Q: The target is the ubiquitin-like domain of rice phosphatidylinositol 4-kinase gamma 4, and the binder is an antibody Fv. How does the starting design sit on it?

Target: IVIFLAMPGVAPMPMRVLHSDSVASVKLRIQQFKGFVTTKQRLVFSGHELSLNNSHVRDYGLTDGNVLHLVVR

Starting design: VH: EVQLVQSGAEVKKPGESLKISCKGSGYTFRWAFIGWVRQMPGKGLEWMGIIDFSDSDTRYSPSFQGQVTISADKSITTAYLQWSSLKASDTAMYYCARPDMLSDAMYWGQGTLVTVSS VL: DIVMTQTPLSSPVTLGQPASISCRSSQSLEHENAPPLLSWLQQRPGQPPRLLIYDVSNRASGVPDRFSGSGAGTDFTLKISRVEAEDVGVYYCMQSTFQPTTFGGGTKVEIK

The two are predicted to dock like this:
């Protein structure tokens, strides 16, 4: 699926995510491209934080074209 | 189709400045990332740094921080690698690469040979 | 920085025979249970590098199925099941799990 990663002050950017990808793997890819340390990343979808790093992204209900918000703490 | 076309080979003397380019085409580069890789003669690959075209955020590998400048011009989809004062040890092949968040692809330019000799 | 150590440095092989290239990282690339960001690149003589394998074991588009990757932790392997003449070149492992991205020293595959 393709989701849009929304960061403050930047237009949302597209990112390919497999339904089987873990939250941890998404955070690692964000670190690879943007440099934000994985432990400082907070990913939010529909008001709920993706807090379980070992969970699959699909367990939070993400589908193609959805927006995933990134907050860096 | 994504293509990365680099500027031509350069022959320079120590102390001179240089700016080489990497022009992208094929897909929108609004969300592109461009990295630079050095390959010294007869040696392996070294990651130098990366730039995000969307906001010009630039990150360097520690050994290259302060040694080169990476920049971009979004209006012509071009990334740059720049030295203010070349050294003989800068003699190498330099590649630009585009890792892609939307696919399993990684695109590479053809390389720019930089030769620095007195 | 993560040091990536490749062996062998040179792998002369007979056409049609397998080749195996090892890459060892100075620390585990298993981070927060995420899969390692470990890739394999091929650089044919006189050409830029080309992505073969990403995320340890996934073949990039257009890469023949005779190329396979495996591994975990600190130990990773690229295999070519049947070497062809076009496979001559230098192969590099590349890790992006930890910043900065680092490469192995390369393994030259050549036909004997």
């Amino acid at each position: 699926i393709v989701i849009f990663l929304a960061m403050p002050g930047v237009a949302p950017m597209p990112m390919r995510v497999l339904h089987s990808d873990s939250v941890a793997s998404v955070k690692l890819r964000i670190q690879q491209f943007k440099g934000f340390v994985t432990t400082k990343q907070r990913l939010v979808f529909s008001g709920h934080e993706l807090s379980l790093n070992n969970s699959h992204v699909r367990d939070y209900g993400l589908t193609d074209g959805n927006v995933l918000h990134l907050v860096v703490r | 189709e994504v293509q990365l076309v680099q500027s031509g080979a350069e022959v320079k003397k120590p102390g001179e400045s240089l700016k080489i380019s990497c022009k992208g085409s094929g897909y929108t580069f609004r969300w592109a990332f461009i990295g630079w890789v050095r390959q010294m003669p007869g040696k392996g690959l070294e990651w130098m740094g990366i730039i995000d075209f969307s906001d010009s955020d630039t990150r360097y590998s520690p050994s290259f921080q302060g040694q080169v400048t990476i920049s971009a011009d979004k209006s012509i989809t071009t990334a740059y690698l720049q030295w203010s004062s070349l050294k003989a040890s800068d003699t190498a092949m330099y590649y630009c690469a585009r890792p892609d968040m939307l696919s399993d692809a990684m695109y590479w330019g053809q390389g720019t040979l930089v030769t620095v000799s007195s | 920085d993560i040091v990536m150590t490749q062996t062998p440095l040179s792998s002369p092989v007979t056409l049609g025979q397998p080749a195996s290239i090892s890459c060892r990282s100075s620390q585990s690339l298993e981070h927060e249970n995420a899969p390692p960001l470990l890739s394999w690149l091929q650089q044919r003589p006189g050409q830029p590098p080309r992505l073969l394998i990403y995320d340890v074991s996934n073949r990039a588009s257009g890469v023949p199925d005779r190329f396979s990757g495996s591994g975990a932790g600190t130990d990773f392997t690229l295999k070519i099941s049947r070497v062809e003449a076009e496979d001559v070149g230098v192969y590099y492992c590349m890790q992006s799990t930890f910043q900065p991205t680092t490469f192995g020293g390369g393994t030259k595959v050549e036909i004997k």

A: The structures and binding effects described here are all predictions, with no measurements behind them. Numbering runs sequentially along each chain.

Heavy Trp31, Phe33, Pro99, Met101 and Leu102 cover a nonpolar patch made of target Val2, Met13, Pro14, Met15 and Phe33. Heavy Asp52, Asp55 and Asp57 form salt bridges with target Lys34, while heavy Arg59 hydrogen-bonds to the backbone of target Gln32, Phe33 and Lys34. The light chain lies along the target helix around Leu28 and reaches target Thr38 and Asn54. This design is the first reference.

Q: Judge heavy p.Asp57Asn + heavy p.Arg59Lys + heavy p.Asp104Gly: does binding drop?

A: Yes, predicted binding drops sharply, and the reference stands. The mutant cannot be placed reliably on the target, so its contacts are unknown. Asparagine lacks the charge that paired with target Lys34, and lysine lacks arginine's branched head for bonding to several backbone oxygens. Heavy Asp104 only grazes target Arg16, so the first two mutations are likelier causes, though neither is isolated.

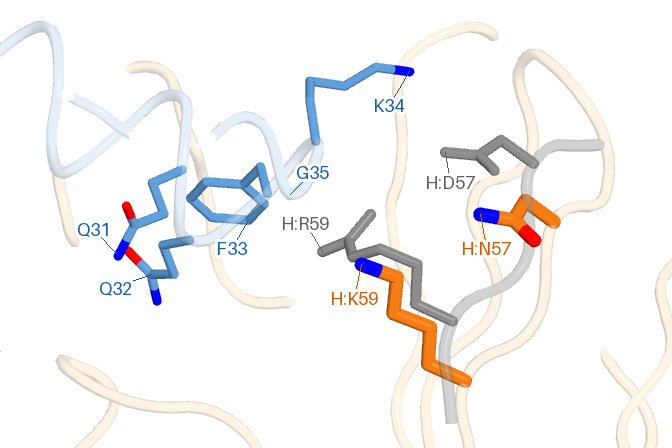
Heavy p.Arg59Lys and p.Asp57Asn beside target Gln31 to Gly35, with old side chains gray, new ones orange and target residues blue. Each close-up shows one of several predicted models, with close polar atoms joined by dashes; the discussion ignores those that don't recur across predictions.

Q: Does heavy p.Asp100Thr + light p.Gln99Asn make the binder stick better?

A: Yes, it improves predicted binding and becomes the reference. Light Gln99 only skims target Gln31 and Gln32, whereas the shorter asparagine hydrogen-bonds to the backbone of target Gln31. Heavy residue 100 brushes target Phe33 either way, though a neutral side chain may suit that nonpolar neighbor better. Elsewhere, heavy Asp55 gains contact with target Val10, and heavy Leu102 loses target Val2. Either mutation could supply the gain.

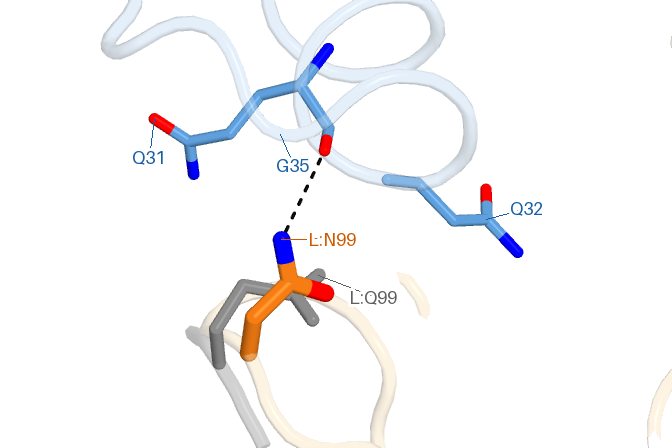
Light p.Gln99Asn with target Gln31, Gln32 and Gly35.

Q: Does heavy p.Asp57Gly + light p.Asp55Thr make it a weaker binder?

A: Not weaker, just about equivalent in the predictions, so the reference is kept. Heavy residue 57 gives up its salt bridge to target Lys34, and light residue 55 its bridge to target Arg29. Heavy Asp55 also leaves target Val10 and light Asn33 leaves target Asn54, while light Glu32 gains a hydrogen bond to target Thr38. The bridges seem dispensable here, perhaps because water competes for such charges and target Lys34 has other acidic partners.

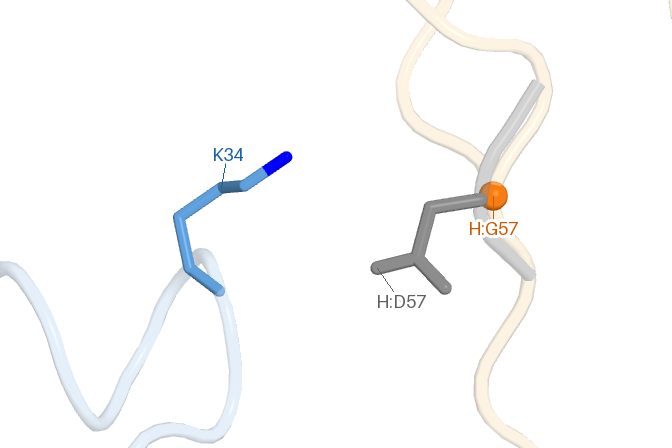
Heavy p.Asp57Gly with target Lys34.

Q: In which direction does heavy p.Trp31Tyr + heavy p.Asp104Pro + light p.Glu30Gln push binding?

A: Upward, by prediction, and all three mutations enter the reference. Heavy Tyr31 keeps an aromatic ring against target Met13 and Pro14 but loses tryptophan's hydrogen bond to the backbone of target Pro12. Heavy residue 104 still just grazes target Arg16, and light residue 30 has no lasting contact in either form. The backbone of light Asn33 gains a hydrogen bond to target Asn54. The loops may settle better, but the contacts single out no mutation.

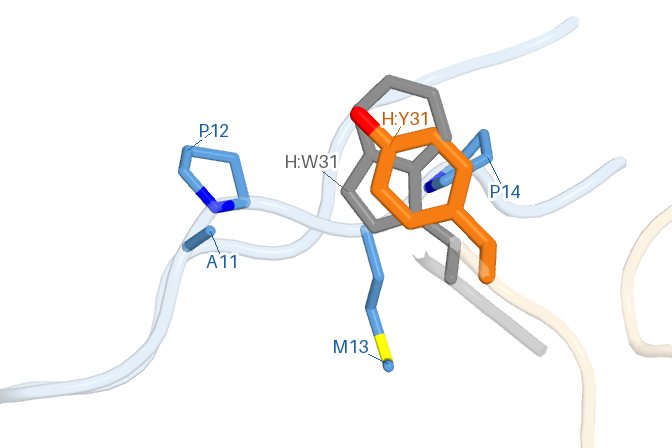
Heavy p.Trp31Tyr with target Ala11, Pro12, Met13 and Pro14.

Q: Is heavy p.Tyr31Val + light p.His31Gln harmful or helpful to the complex?

A: Harmful, as modelled, so neither is kept. Heavy Val31 still meets target Met13 and Pro14, though with a smaller side chain. Light Gln31 retains target Leu28 but loses histidine's packing and hydrogen bond with target Thr38. Nearby, light Glu32 loses target Ala24 and Asn53, and light Asn33 bonds to target Ser22 through its backbone instead of its side chain. Losing either ring could be responsible.

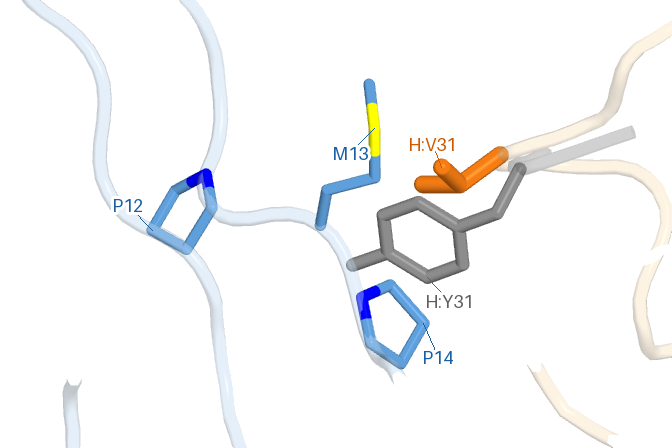
Heavy p.Tyr31Val with target Pro12, Met13 and Pro14.

Q: Judge the heavy p.Ser103Asp mutant: does binding drop?

A: No, predicted binding holds steady, and the reference stays. Serine and aspartate both sit at the fringe of target Arg16, and the added negative charge forms no salt bridge with it.

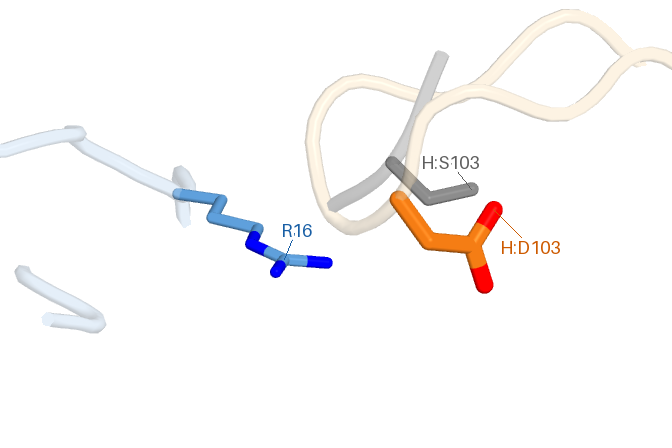
Heavy p.Ser103Asp with target Arg16.

Q: Does the binder hold on better with heavy p.Met101Leu + heavy p.Pro104Asp + light p.Glu32Ser?

A: No, computed binding is worse, and the mutant is set aside. Heavy Leu101 keeps methionine's contacts with target Met13, Met15 and Phe33, along with the backbone hydrogen bond to target Arg16. Heavy residue 104 loses its faint touch on that arginine. Light Glu32 rests against target Ala24 and Asn53, whereas the short serine scarcely reaches the alanine, and light Asn33 rearranges its bonds to target Asn54. Lost light-chain packing, leucine's branched shape or a looser heavy loop could each contribute.

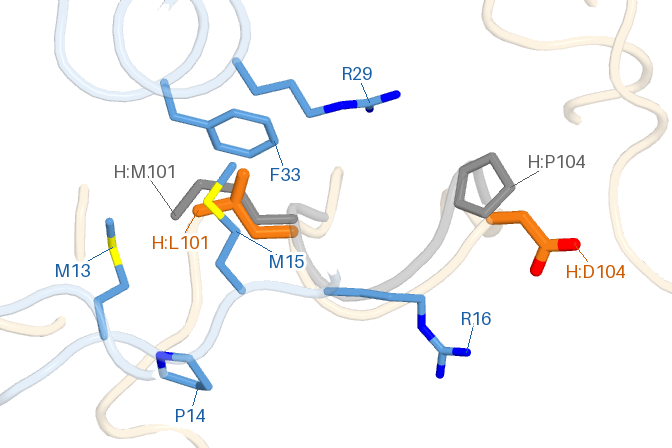
Heavy p.Met101Leu and p.Pro104Asp with target Met13, Met15, Arg16 and Phe33.

Q: Is the heavy p.Pro99Ser mutant a weaker binder?

A: Not weaker; it is predicted to be stronger, in fact, and becomes the reference. Both side chains lie against target Phe33, so the contacts do not explain the gain, although it belongs to this mutation alone. Freeing the backbone from proline's ring may let heavy CDR3 sit more comfortably.

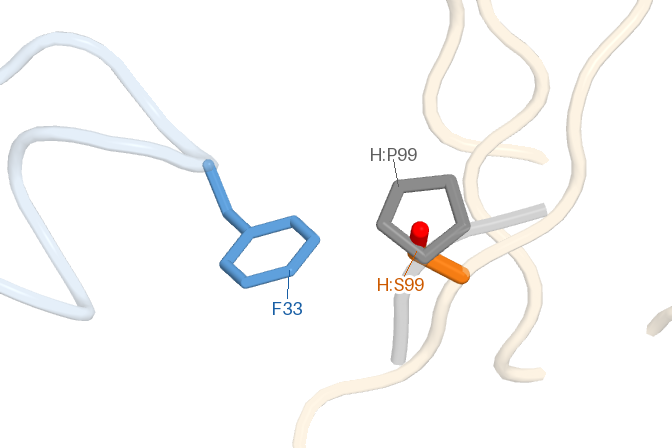
Heavy p.Pro99Ser with target Phe33.

Q: Which way does heavy p.Thr28Ser + heavy p.Ser103Asp move binding?

A: Nowhere; predicted binding stays put, as does the reference. Neither position holds a stable contact with the target before or after, which probably explains why removing a methyl group and adding a charge matter so little.

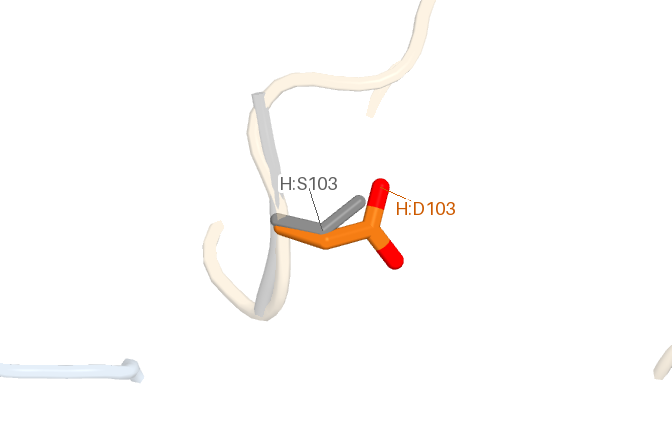
Heavy p.Ser103Asp, with no target residue near enough to draw.

Q: Does heavy p.Phe33Ser + light p.Asn33Asp help or harm the complex?

A: It is predicted to harm it, so the reference remains. Heavy Phe33 spans target Met13, Phe33 and Lys34, while the small, polar serine reaches only target Phe33. Light Asp33 keeps most of asparagine's contacts with target Ser22 and Asn54 but loses the hydrogen bond to the latter's backbone, plausibly because a carboxylate cannot donate one. The two losses cannot be weighed separately.

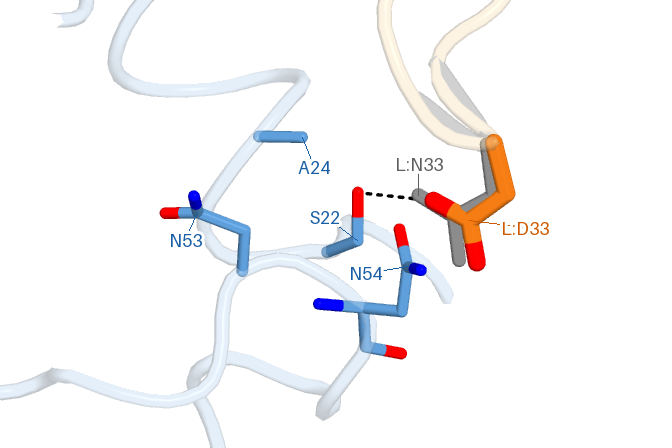
Light p.Asn33Asp with target Ser22, Ala24, Asn53 and Asn54.

Q: Judge heavy p.Ser103Asp + heavy p.Ala105Gly: does binding fall?

A: No, it holds about level in the predictions, and neither mutation is adopted. Old and new residues alike make no persistent contact with the target, so these two sites appear tolerant.

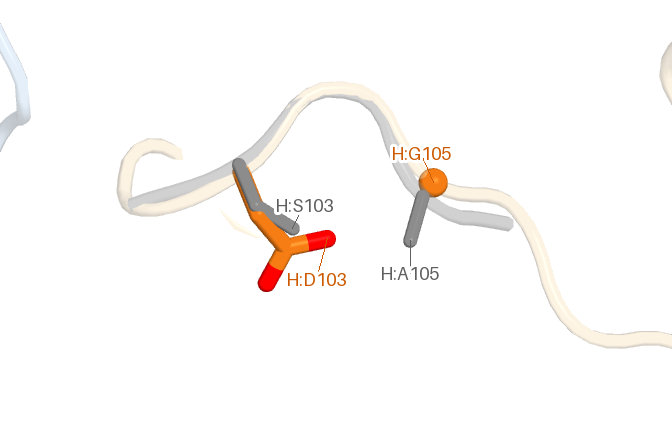
Heavy p.Ser103Asp and p.Ala105Gly, with no target residue close enough to show.

Q: Does heavy p.Leu102Glu + light p.Thr97Leu + light p.Asn99Thr make it stick better?

A: No, it makes modelled binding worse, leaving the reference in place. Heavy Leu102 covers target Val2, Pro14 and Met15 in the reference, but glutamate keeps only the proline and brings a charge to a greasy surface. Light Thr99 loses asparagine's hydrogen bond to the backbone of target Gln31. Light Leu97 preserves threonine's contacts with target Leu28 and Gln31, and heavy Pro104 now leans on target Arg16. The losses at heavy 102 and light 99 are the likelier causes.

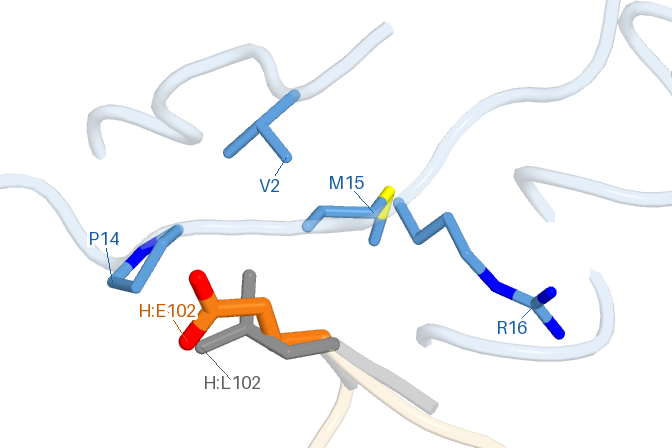
Heavy p.Leu102Glu with target Val2, Pro14, Met15 and Arg16.

Q: Does light p.Thr97Val weaken the binder?

A: No, its expected binding is roughly equivalent, and the reference keeps threonine. Valine swaps a hydroxyl for a methyl and loses the contact with target Leu28, but its backbone still hydrogen-bonds to target Gln31. That suggests the side-chain contact contributes little.

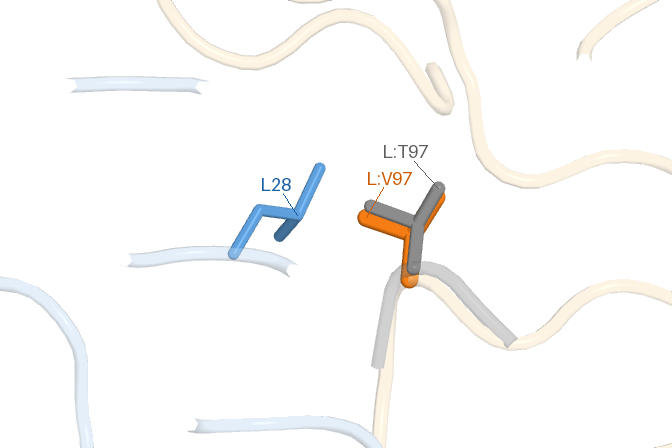
Light p.Thr97Val with target Leu28.

Q: In which direction does heavy p.Asp57Trp + heavy p.Arg59Gln push binding?

A: Downward, as computed, so the reference is unchanged. Heavy Trp57 trades a salt bridge to target Lys34 for packing against target Lys34 and Gly35. Heavy Arg59 lies against those same residues and bonds to the backbone of target Gln32 and Phe33; glutamine sustains none of this. Since the mutant with glycine at heavy 57 holds level, losing arginine is the stronger suspect, though tryptophan's bulk may also cost something.

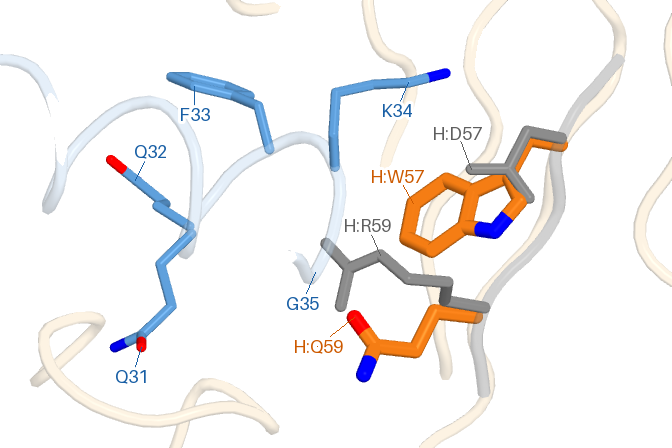
Heavy p.Arg59Gln and p.Asp57Trp with target Gln31 to Gly35.

Q: Is heavy p.Thr100Asp + heavy p.Met101Leu + light p.Asn33Tyr harmful or helpful?

A: Harmful to predicted binding, and none is carried forward. Both heavy positions keep their contacts, although aspartate returns a charge near target Phe33. Light Tyr33 rests on target Asn53 and Asn54 but loses asparagine's hydrogen bonds with the latter, and bonds to target Ser22 only through its own backbone. Light Glu32 also comes away from target Ala24 and Asn53. The large ring may disrupt this polar site, but the heavy mutations could share the blame.

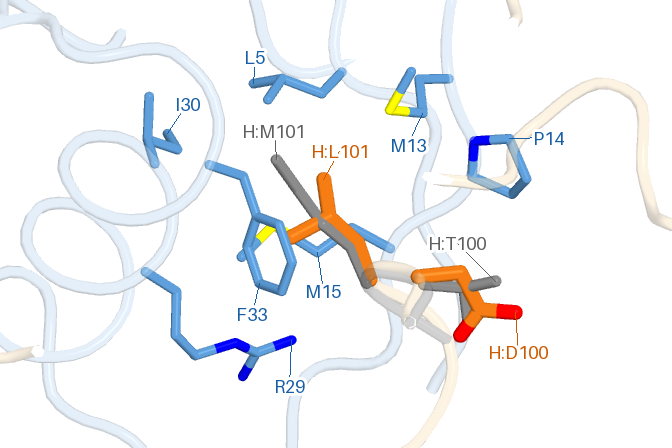
Heavy p.Met101Leu and p.Thr100Asp with target Met13, Met15, Arg29 and Phe33.

Q: Which design comes out best overall?

A: The current reference, with heavy p.Trp31Tyr + heavy p.Pro99Ser + heavy p.Asp100Thr + heavy p.Asp104Pro + light p.Glu30Gln + light p.Gln99Asn. It is predicted to bind far better than the start, and its interface is modelled with confidence.

Final design: VH: EVQLVQSGAEVKKPGESLKISCKGSGYTFRYAFIGWVRQMPGKGLEWMGIIDFSDSDTRYSPSFQGQVTISADKSITTAYLQWSSLKASDTAMYYCARSTMLSPAMYWGQGTLVTVSS VL: DIVMTQTPLSSPVTLGQPASISCRSSQSLQHENAPPLLSWLQQRPGQPPRLLIYDVSNRASGVPDRFSGSGAGTDFTLKISRVEAEDVGVYYCMQSTFNPTTFGGGTKVEIK

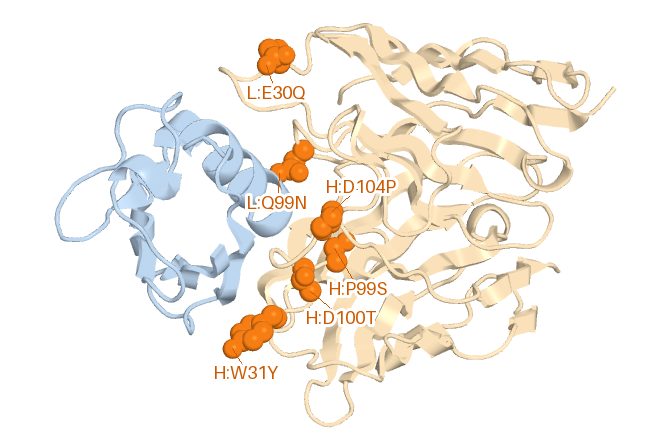
The whole final complex, with the target pale blue, the binder pale orange and side chains that differ from the start as orange spheres.

Q: What does this target want from a binder?

A: The predictions favor aromatic and nonpolar cover over target Val2, Met13, Pro14, Met15 and Phe33, supplied by heavy Tyr31, Phe33, Met101 and Leu102. Beside these, serine is preferred to proline at heavy 99, the only gain traced to a single mutation. Heavy Thr100 and Pro104 belong to improved designs, but their separate worth is unknown.

Around that patch, they favor well-placed hydrogen-bonding side chains: heavy Arg59 and light Asn99 at the backbone near the target helix's end, light His31 at target Thr38, light Glu32 at target Asn53, and light Asn33 at target Ser22 and Asn54. Heavy Asp52, Asp55 and Asp57 meet target Lys34, though the last of these appears dispensable.

They disfavor mutants that shrink the aromatic residues, put a charge at heavy 102, replace heavy Met101 with leucine, remove heavy Arg59 or disturb light residues 31 to 33, although each warning rests on combined mutations. The substitutions tried at heavy 28, 103 and 105, which have little or no contact with the target, offer no predicted gain.